The target was the UPF0225 protein CRN84_19280, or possibly one domain of it. Its site combined a largely aromatic pocket, the edge of a strand, and a helical stretch running into a loop.

Target sequence: MSKPCPCGSLKNFTQCCYPLISQQAIASTPSALMRSRYSAYVTQDVEYLISTWHDDYRIANLAESVRLSFENTEWQSLTVIKEEPGNGINEGYVEFIAKYRDLKTDRHHVIHERSHFIKQDGRWYYTSGIKPQVGRNEQCPCGSMRKYKKCCGQD

Starting minibinder, 79 residues: MSRREVAYRDVEVEGYWFQVLYRRGRGLRLFKISGLGQKLLSKVGVQSVEEAEESIEQFSPRVRRRLRRAMREVLEEAR

Here is the predicted structure of the unmutated complex.
């Protein structure tokens, strides 16, 4: 029985993120990298997450921090909203919303981020992200029909 | 314990998780850490608490105080 990819692409995992996580292929776009990194959080692949993180943007003890994040997180969904070019072909941005349940508190949380990516030596790397500005009364970009402040903007 | 090219502090306050990081030759950097990644709050190569002040203005006075303390501790440790 084939499994849908956790990244929400509607493809099977083996034909979407798995070849990237298993290092059989490399991500061709910032969106592909973003999806594969989310899937690596779901499958708890520390090595893939570290290797796709740009060295100059890694926090101290990154591997330990990533491992700790697995202990109390149940990932629920990823919605990739858009990809935007940066300053040239080696820079890009991906805006997404990811939802998870905190298993310790049983509360639901939203990560809304515009992530930055740079391409070096033919490979895309994640660097950092920001929380996008969305007007308080604007419709939530997740597709829920609710105002942002009362939906994904709460977290 | 070996001499460090890196000094850092993790700060957990008001539901946020931050890391204040100093790397010799690369300066001070402030990160806000999330489940999928992090946000670099500061400019690259910040050398003092004063230079980082604008990057933390969005946070409450309590958070800012904690971050300033962490920045001072990291810079002191790196000397």
């Amino acid at each position: 029985m084939s499994k849908p990819c956790p990244c929400g692409s509607l493809k099977n995992f083996t034909q979407c993120c798995y070849p990237l996580i298993s290092q059989q292929a490399i991500a061709s776009t910032p969106s592909a990298l973003m999806r594969s990194r989310y899937s690596a959080y779901v499958t708890q692949d520390v090595e893939y997450l570290i290797s796709t993180w740009h060295d100059d943007y890694r926090i101290a003890n990154l591997a330990e921090s990533v491992r700790l994040s697995f202990e109390n997180t149940e990932w629920q969904s990823l919605t990739v909203i858009k990809e935007e070019p940066g300053n040239g072909i080696n820079e890009g941005y991906v805006e997404f919303i990811a939802k998870y349940r905190d298993l310790k508190t049983d509360r639901h949380h939203v990560i809304h981020e515009r992530s930055h990516f740079i391409k070096q030596d033919g490979r895309w790397y994640y660097t950092s992200g920001i929380k996008p500005q969305v007007g308080r009364n604007e419709q939530c970009p997740c597709g829920s029909m609710r105002k942002y402040k009362k939906c994904c903007g709460q977290d | 314990m070996s001499r460090r090219e890196v000094a850092y502090r993790d700060v957990e306050v008001e539901g946020y998780w931050f890391q204040v990081l100093y790397r010799r030759g690369r300066g001070l950097r402030l990160f806000k850490i999330s489940g999928l990644g992090q946000k670099l709050l500061s400019k690259v190569g910040v050398q003092s608490v004063e230079e980082a002040e604008e990057s933390i203005e969005q946070f409450s006075p309590r958070v800012r105080r904690r971050l300033r303390r962490a920045m001072r501790e990291v810079l002191e440790e790196a000397r």

The pocket included target residues Y41, W75, F96 and I111. The strand edge ran from Y126 to I130, and the helical stretch and loop from D55 to N61. All structures and effects on binding described here came from computational prediction, and none from a laboratory test. Each mutant was built on and compared with the template, the best design up to that point. Mutations always refer to the binder.

R29K changed an arginine on the binder's third strand that hydrogen-bonded to the backbone of target D56. The mutant was about level with the template by the score and was not kept. Lysine made the same bond, so either long, basic side chain apparently served.

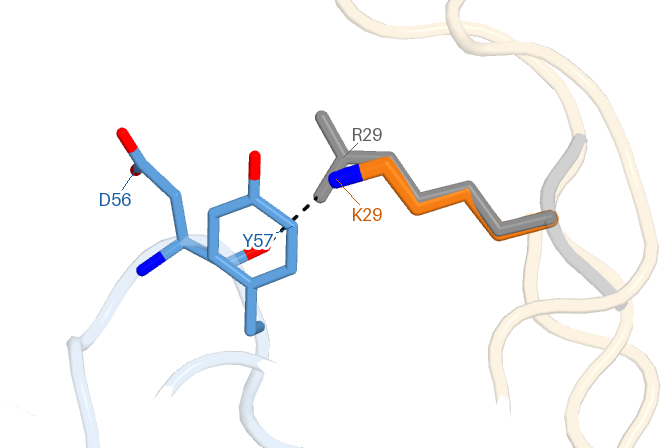
R29K beside target D56 and Y57, with the old side chain in gray, the new one in orange and target residues in blue. Dashes in these pictures mark polar contacts in a single prediction; a bond that most other predictions lack is treated as absent in the text.

L36A shortened a loop leucine that lay against target Y41, W75, F96 and I111 and bonded to Y41 through its own backbone. This mutation was expected to hurt binding. No reliable bound arrangement emerged, plausibly because a methyl group could not fill the hydrophobic pocket.

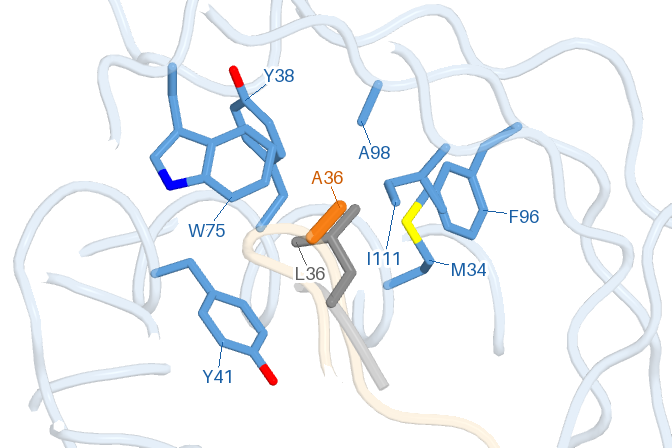
L36A among target Y38, Y41, W75, F96 and I111.

R26G removed a third-strand side chain that formed a salt bridge with target D56. It was expected to make little difference, and the template stood. Glycine had no lasting contact with the target, suggesting that the bridge added little, as is common where water competes for the charges.

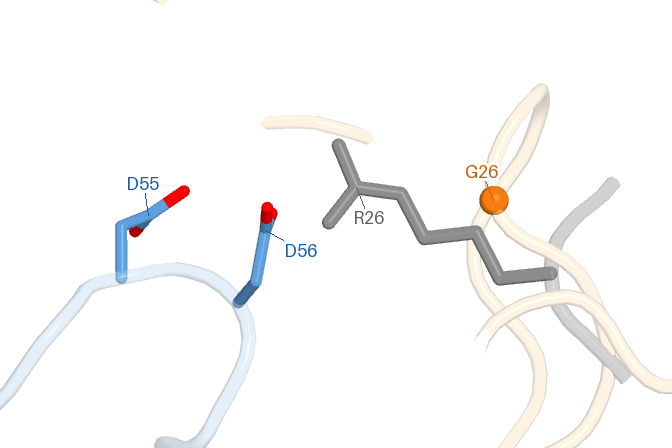
R26G near target D55 and D56.

K39S replaced a fourth-strand lysine that rested against target G129 and I130. The mutant was superior by the score and became the template. Serine hydrogen-bonded to the backbone of G129. A short hydroxyl side chain probably suited this strand edge because it could meet a backbone group with little loss of flexibility.

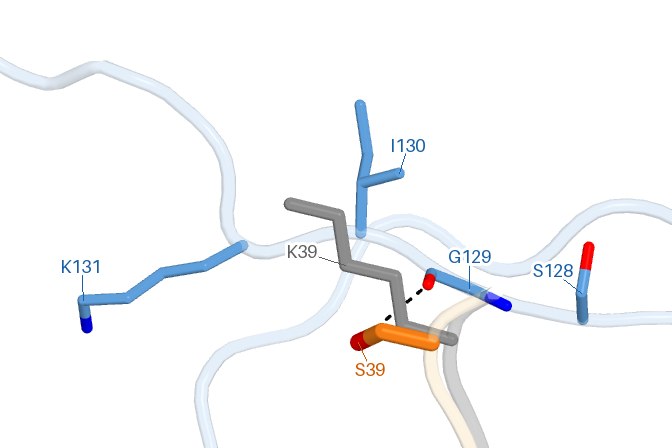
K39S alongside target S128, G129, I130 and K131.

L21R put a charge on the second strand, where leucine only grazed target R58, I59 and A60. By the score, the result was inferior. Arginine did gain a hydrogen bond to the backbone of R58, but the cost of confining a long, charged side chain there may have outweighed it.

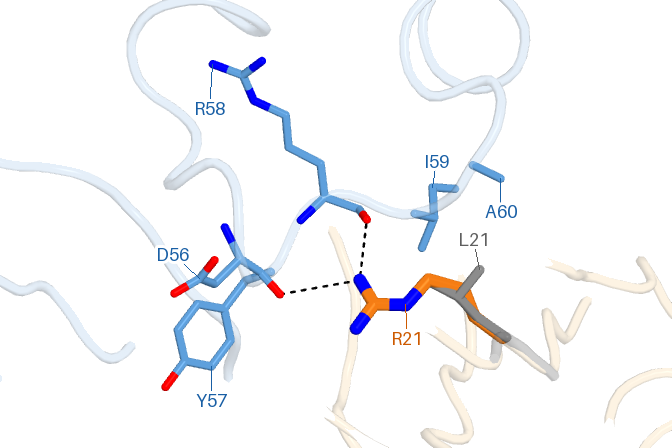
L21R beside target residues D56 through A60.

L21Y exchanged the same lightly touching leucine for an aromatic residue. It too was expected to hurt, and leucine stayed. Tyrosine settled against target A60, while binder R23 lost its hydrogen bond to the backbone of target D55. Both replacements were larger than leucine, so room beside the target loop may have been limited.

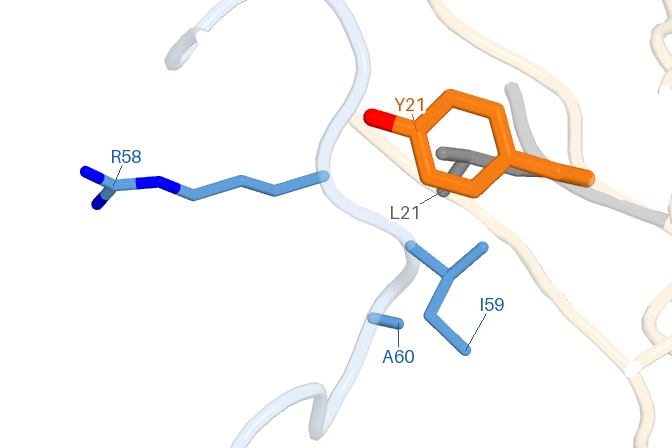
L21Y beside target R58, I59 and A60.

Q19F altered a second-strand glutamine that lay against target I59 and A60 and hydrogen-bonded to the A60 backbone. The mutant was far inferior by the score. It could not be placed on the target with confidence. Phenylalanine had no polar group to make that bond, and its ring may also have crowded the loop.

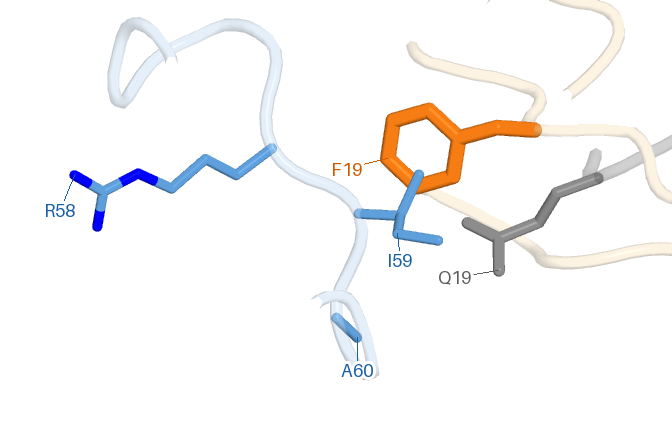
Q19F next to target R58, I59 and A60.

V6E/Y22W changed residues on the first and second strands, neither in regular contact with the target. Together the mutations were expected to help, and both entered the template. E6 brushed target A60, while W22 made no steady contact. Elsewhere, binder R26 gained packing against target D56 and binder Q38 against target S128, while binder R23 lost its bond to the target's D55 backbone. A small shift in seating may explain the gain, but neither mutation could be credited alone.

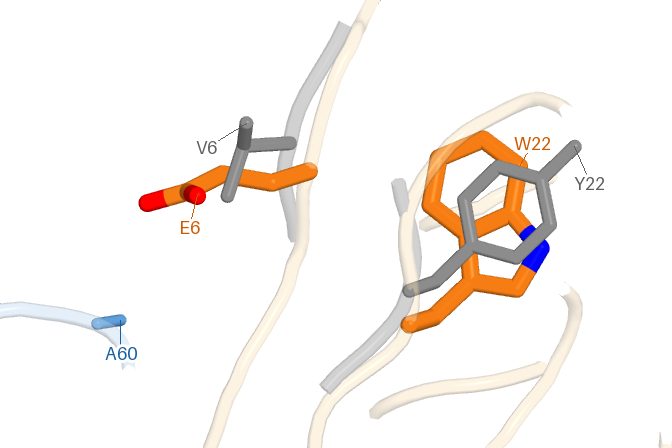
V6E/Y22W shown with target A60.

R4K swapped basic residues at a loop position with no persistent target contact. The score was essentially unchanged, and arginine was retained. Lysine did not engage the target either. Binder L21 gained contact with target I59, and binder F31 and L40 with target Y57, while binder W17 and L36 parted from target L68 and Y38, respectively. These shifts may have offset one another.

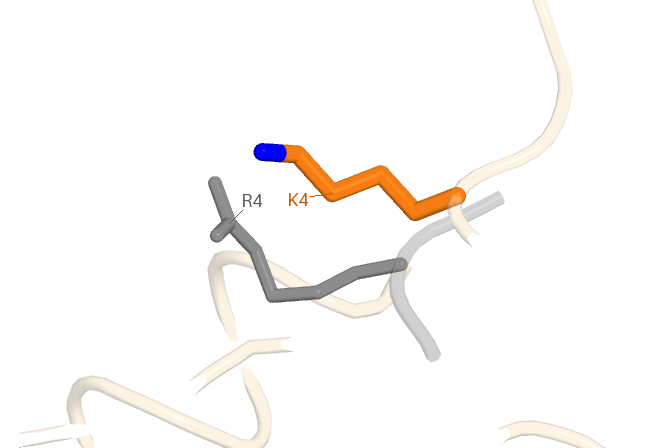
R4K, with no target residue close enough to draw.

S42T added a methyl group to a loop serine that had no steady partner on the target. This mutant was superior by the score and was carried forward. Threonine had no such partner either, so the contacts did not explain the gain.

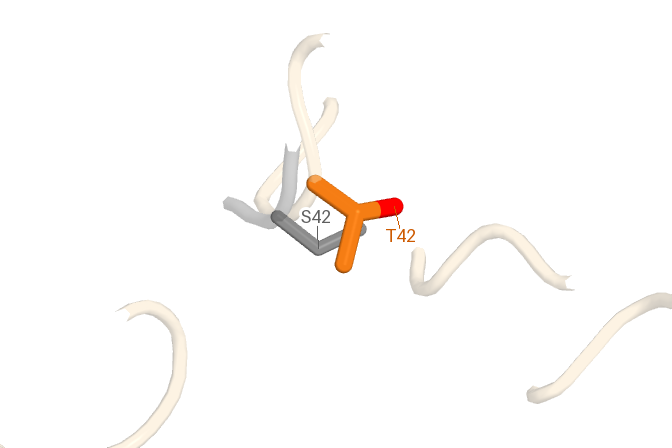
S42T, with no target residue within drawing range.

Q19I placed a branched hydrocarbon where glutamine touched target I59 and A60 and bonded to the A60 backbone. It was expected to hurt severely. As with phenylalanine, the prediction gave no dependable complex. That two differently shaped nonpolar residues fared so poorly pointed to the amide's hydrogen bond as the likely requirement.

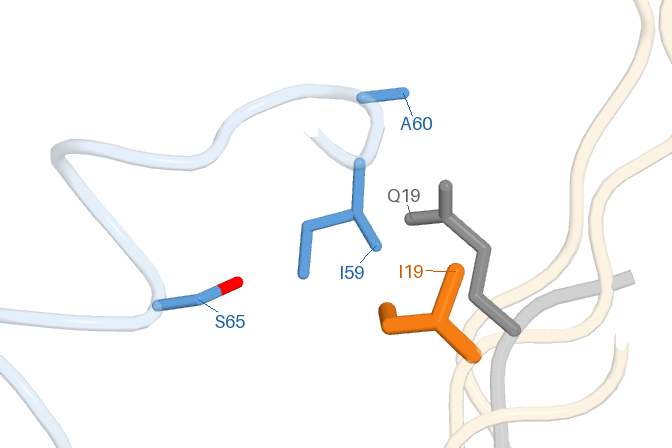
Q19I near target I59, A60 and S65.

F31L replaced a third-strand phenylalanine whose ring leaned on target I59. By the score, the mutant was far inferior to the template. Leucine still touched I59, so a lost partner could not account for the drop. The broad ring may have covered I59 better or supported the binder's own fold.

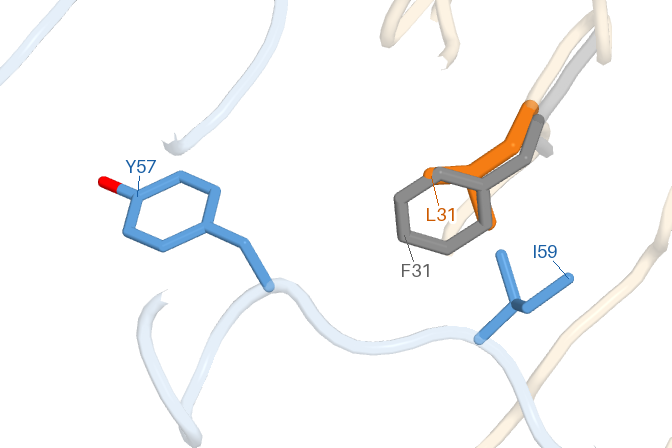
F31L facing target Y57 and I59.

Y8T shortened a first-strand tyrosine that sat against target A60. The mutation was expected to hurt a great deal. Threonine still reached A60, and binder R26 gained a salt bridge to target D55. However, binder R23 lost a bond to the backbone of target R58, and binder Q38 lost both its bond to the target's T127 backbone and its packing against S128. Tyrosine's bulk may therefore have helped position the wider interface.

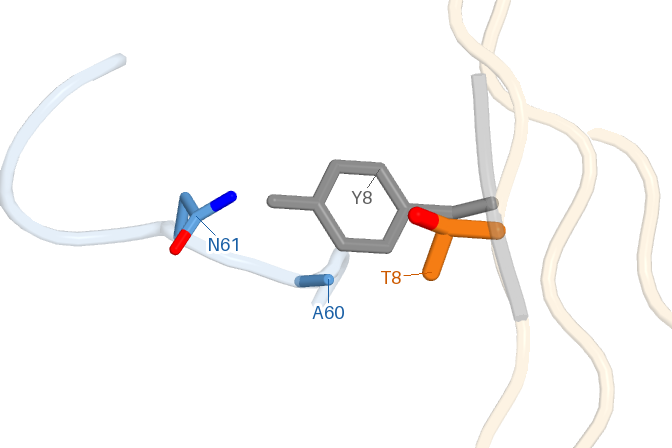
Y8T next to target A60 and N61.

L36F enlarged the pocket leucine, which in this template touched target Y38, Y41, W75, F96 and I111. The mutant came out inferior by the score. Phenylalanine kept those partners and the backbone bond to Y41 and also reached target M34, but binder Q38 came away from target S128. The ring was perhaps too large to fit without disturbing the neighboring strand.

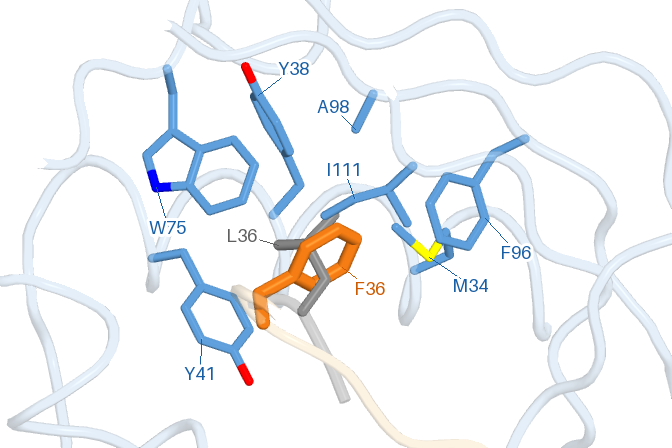
L36F among target M34, Y38, Y41, W75, F96 and I111.

L36A, now made on the updated template, cut back that same pocket-filling leucine. Here it was expected to hurt greatly. Alanine touched only target W75, and the bond to Y41 was gone. Binder I33 left target I59, and binder Q38 lost its hold on target T127 and S128, although binder R26 gained a salt bridge to target D55. Underfilling the pocket seemed to loosen contacts well beyond it.

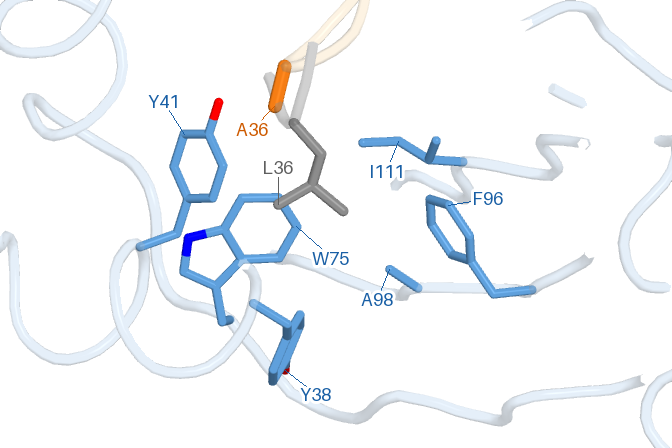
L36A surrounded by target Y38, Y41, W75, F96, A98 and I111.

Q38E turned a fourth-strand amide into an acid. The glutamine side chain lay against target W53 and S128 and hydrogen-bonded to the backbones of Y57 and T127, while its own backbone bonded to target Y126 and G129. The mutant was inferior by a wide margin in the score. Glutamate kept the bonds made by its backbone and both touched and hydrogen-bonded to W53, but lost the links to Y57, T127 and S128. A carboxylate cannot donate hydrogen bonds to backbone carbonyls as an amide can, and partly burying its charge probably added to the cost.

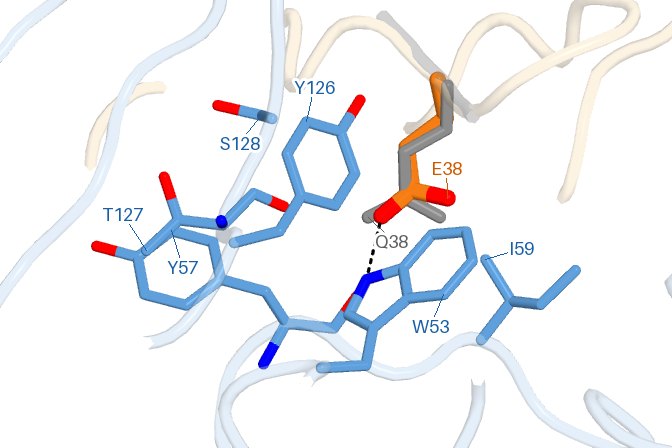
Q38E amid target W53, Y57, I59, Y126, T127 and S128.

V44P introduced proline at a loop valine that made no consistent target contact. The mutation was expected to help and joined the template. Proline likewise stayed clear of the target. It may have stiffened the loop in a useful shape, though the contacts offered no explanation.

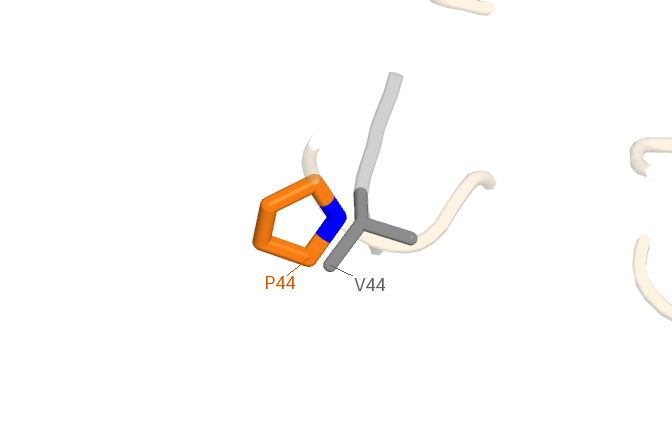
V44P, with no target residue near enough to show.

F31I substituted a beta-branched residue for the ring resting on target I59. The score placed this mutant as inferior. Isoleucine maintained the I59 contact, but binder Y8 lost a hydrogen bond to target N61. Hydrophobic character alone was apparently not enough at this position.

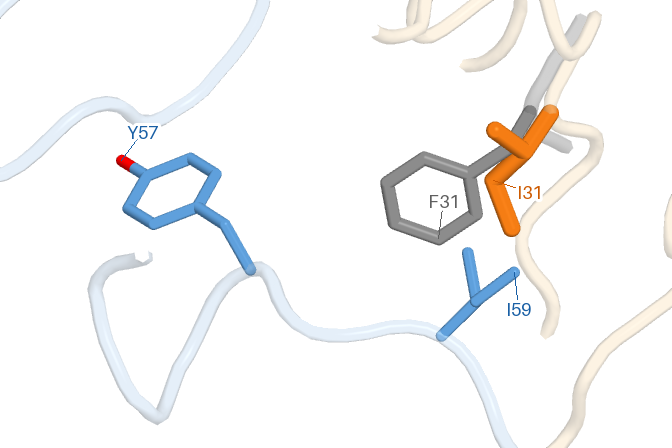
F31I facing target Y57 and I59.

F31L revisited the phenylalanine against target I59, this time with P44 in the template. Once again it was expected to hurt badly. Leucine touched I59, but binder Q19 no longer lay against that residue, and binder L40 parted from target Y57. Taken together, the mutants at this position suggested that the ring's size and flat shape supported the surrounding interface.

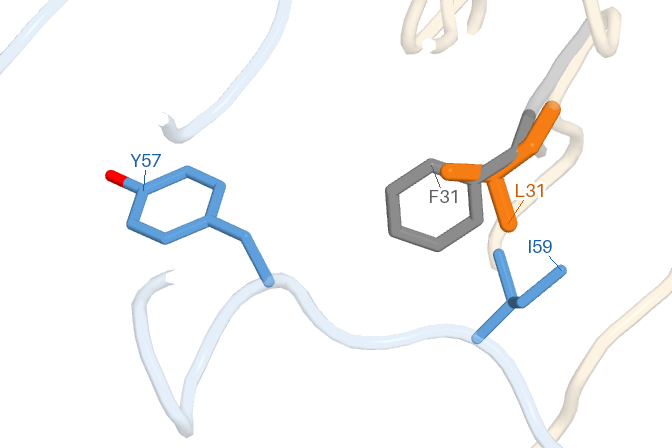
F31L beside target Y57 and I59.

The best design overall was the template established by V44P, carrying V6E/Y22W/K39S/S42T/V44P. It was far superior to the start by the score, and its interface was predicted with confidence.

Final sequence: MSRREEAYRDVEVEGYWFQVLWRRGRGLRLFKISGLGQSLLTKPGVQSVEEAEESIEQFSPRVRRRLRRAMREVLEEAR

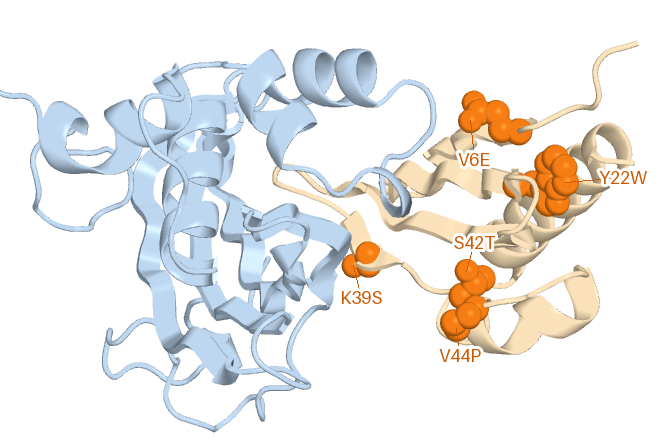
The final complex, with the target in pale blue, the binder in pale orange and side chains that differ from the start as orange spheres.

The predictions favored an interface carried by binder positions 8, 19, 31, 36 and 38. The target's aromatic pocket called for a medium-sized hydrophobic side chain at 36, with leucine preferred to both alanine and phenylalanine. Exposed target backbone called for neutral hydrogen-bonding groups: glutamine at 19 for target A60, glutamine at 38 for target Y57 and T127, and, as a refinement, serine at 39 for target G129. Along the target's I59 to N61 loop, the predictions preferred the binder's aromatic F31 and Y8 to the smaller residues tried.

The changes to avoid, on the same computed evidence, were nonpolar residues at 19, an acid at 38, bulkier residues at 21, resizing the leucine at 36, and losing either ring at 8 or 31. The binder's basic residues facing target D56 were more forgiving, tolerating glycine at 26 or lysine at 29. Threonine at 42 and proline at 44 were favored without steady target contacts, as was the V6E/Y22W pair with hardly any. An added contact did not by itself improve predicted binding, which appeared to depend more on preserving the pocket fit, the aromatic packing and the glutamines' bonds to the target backbone together.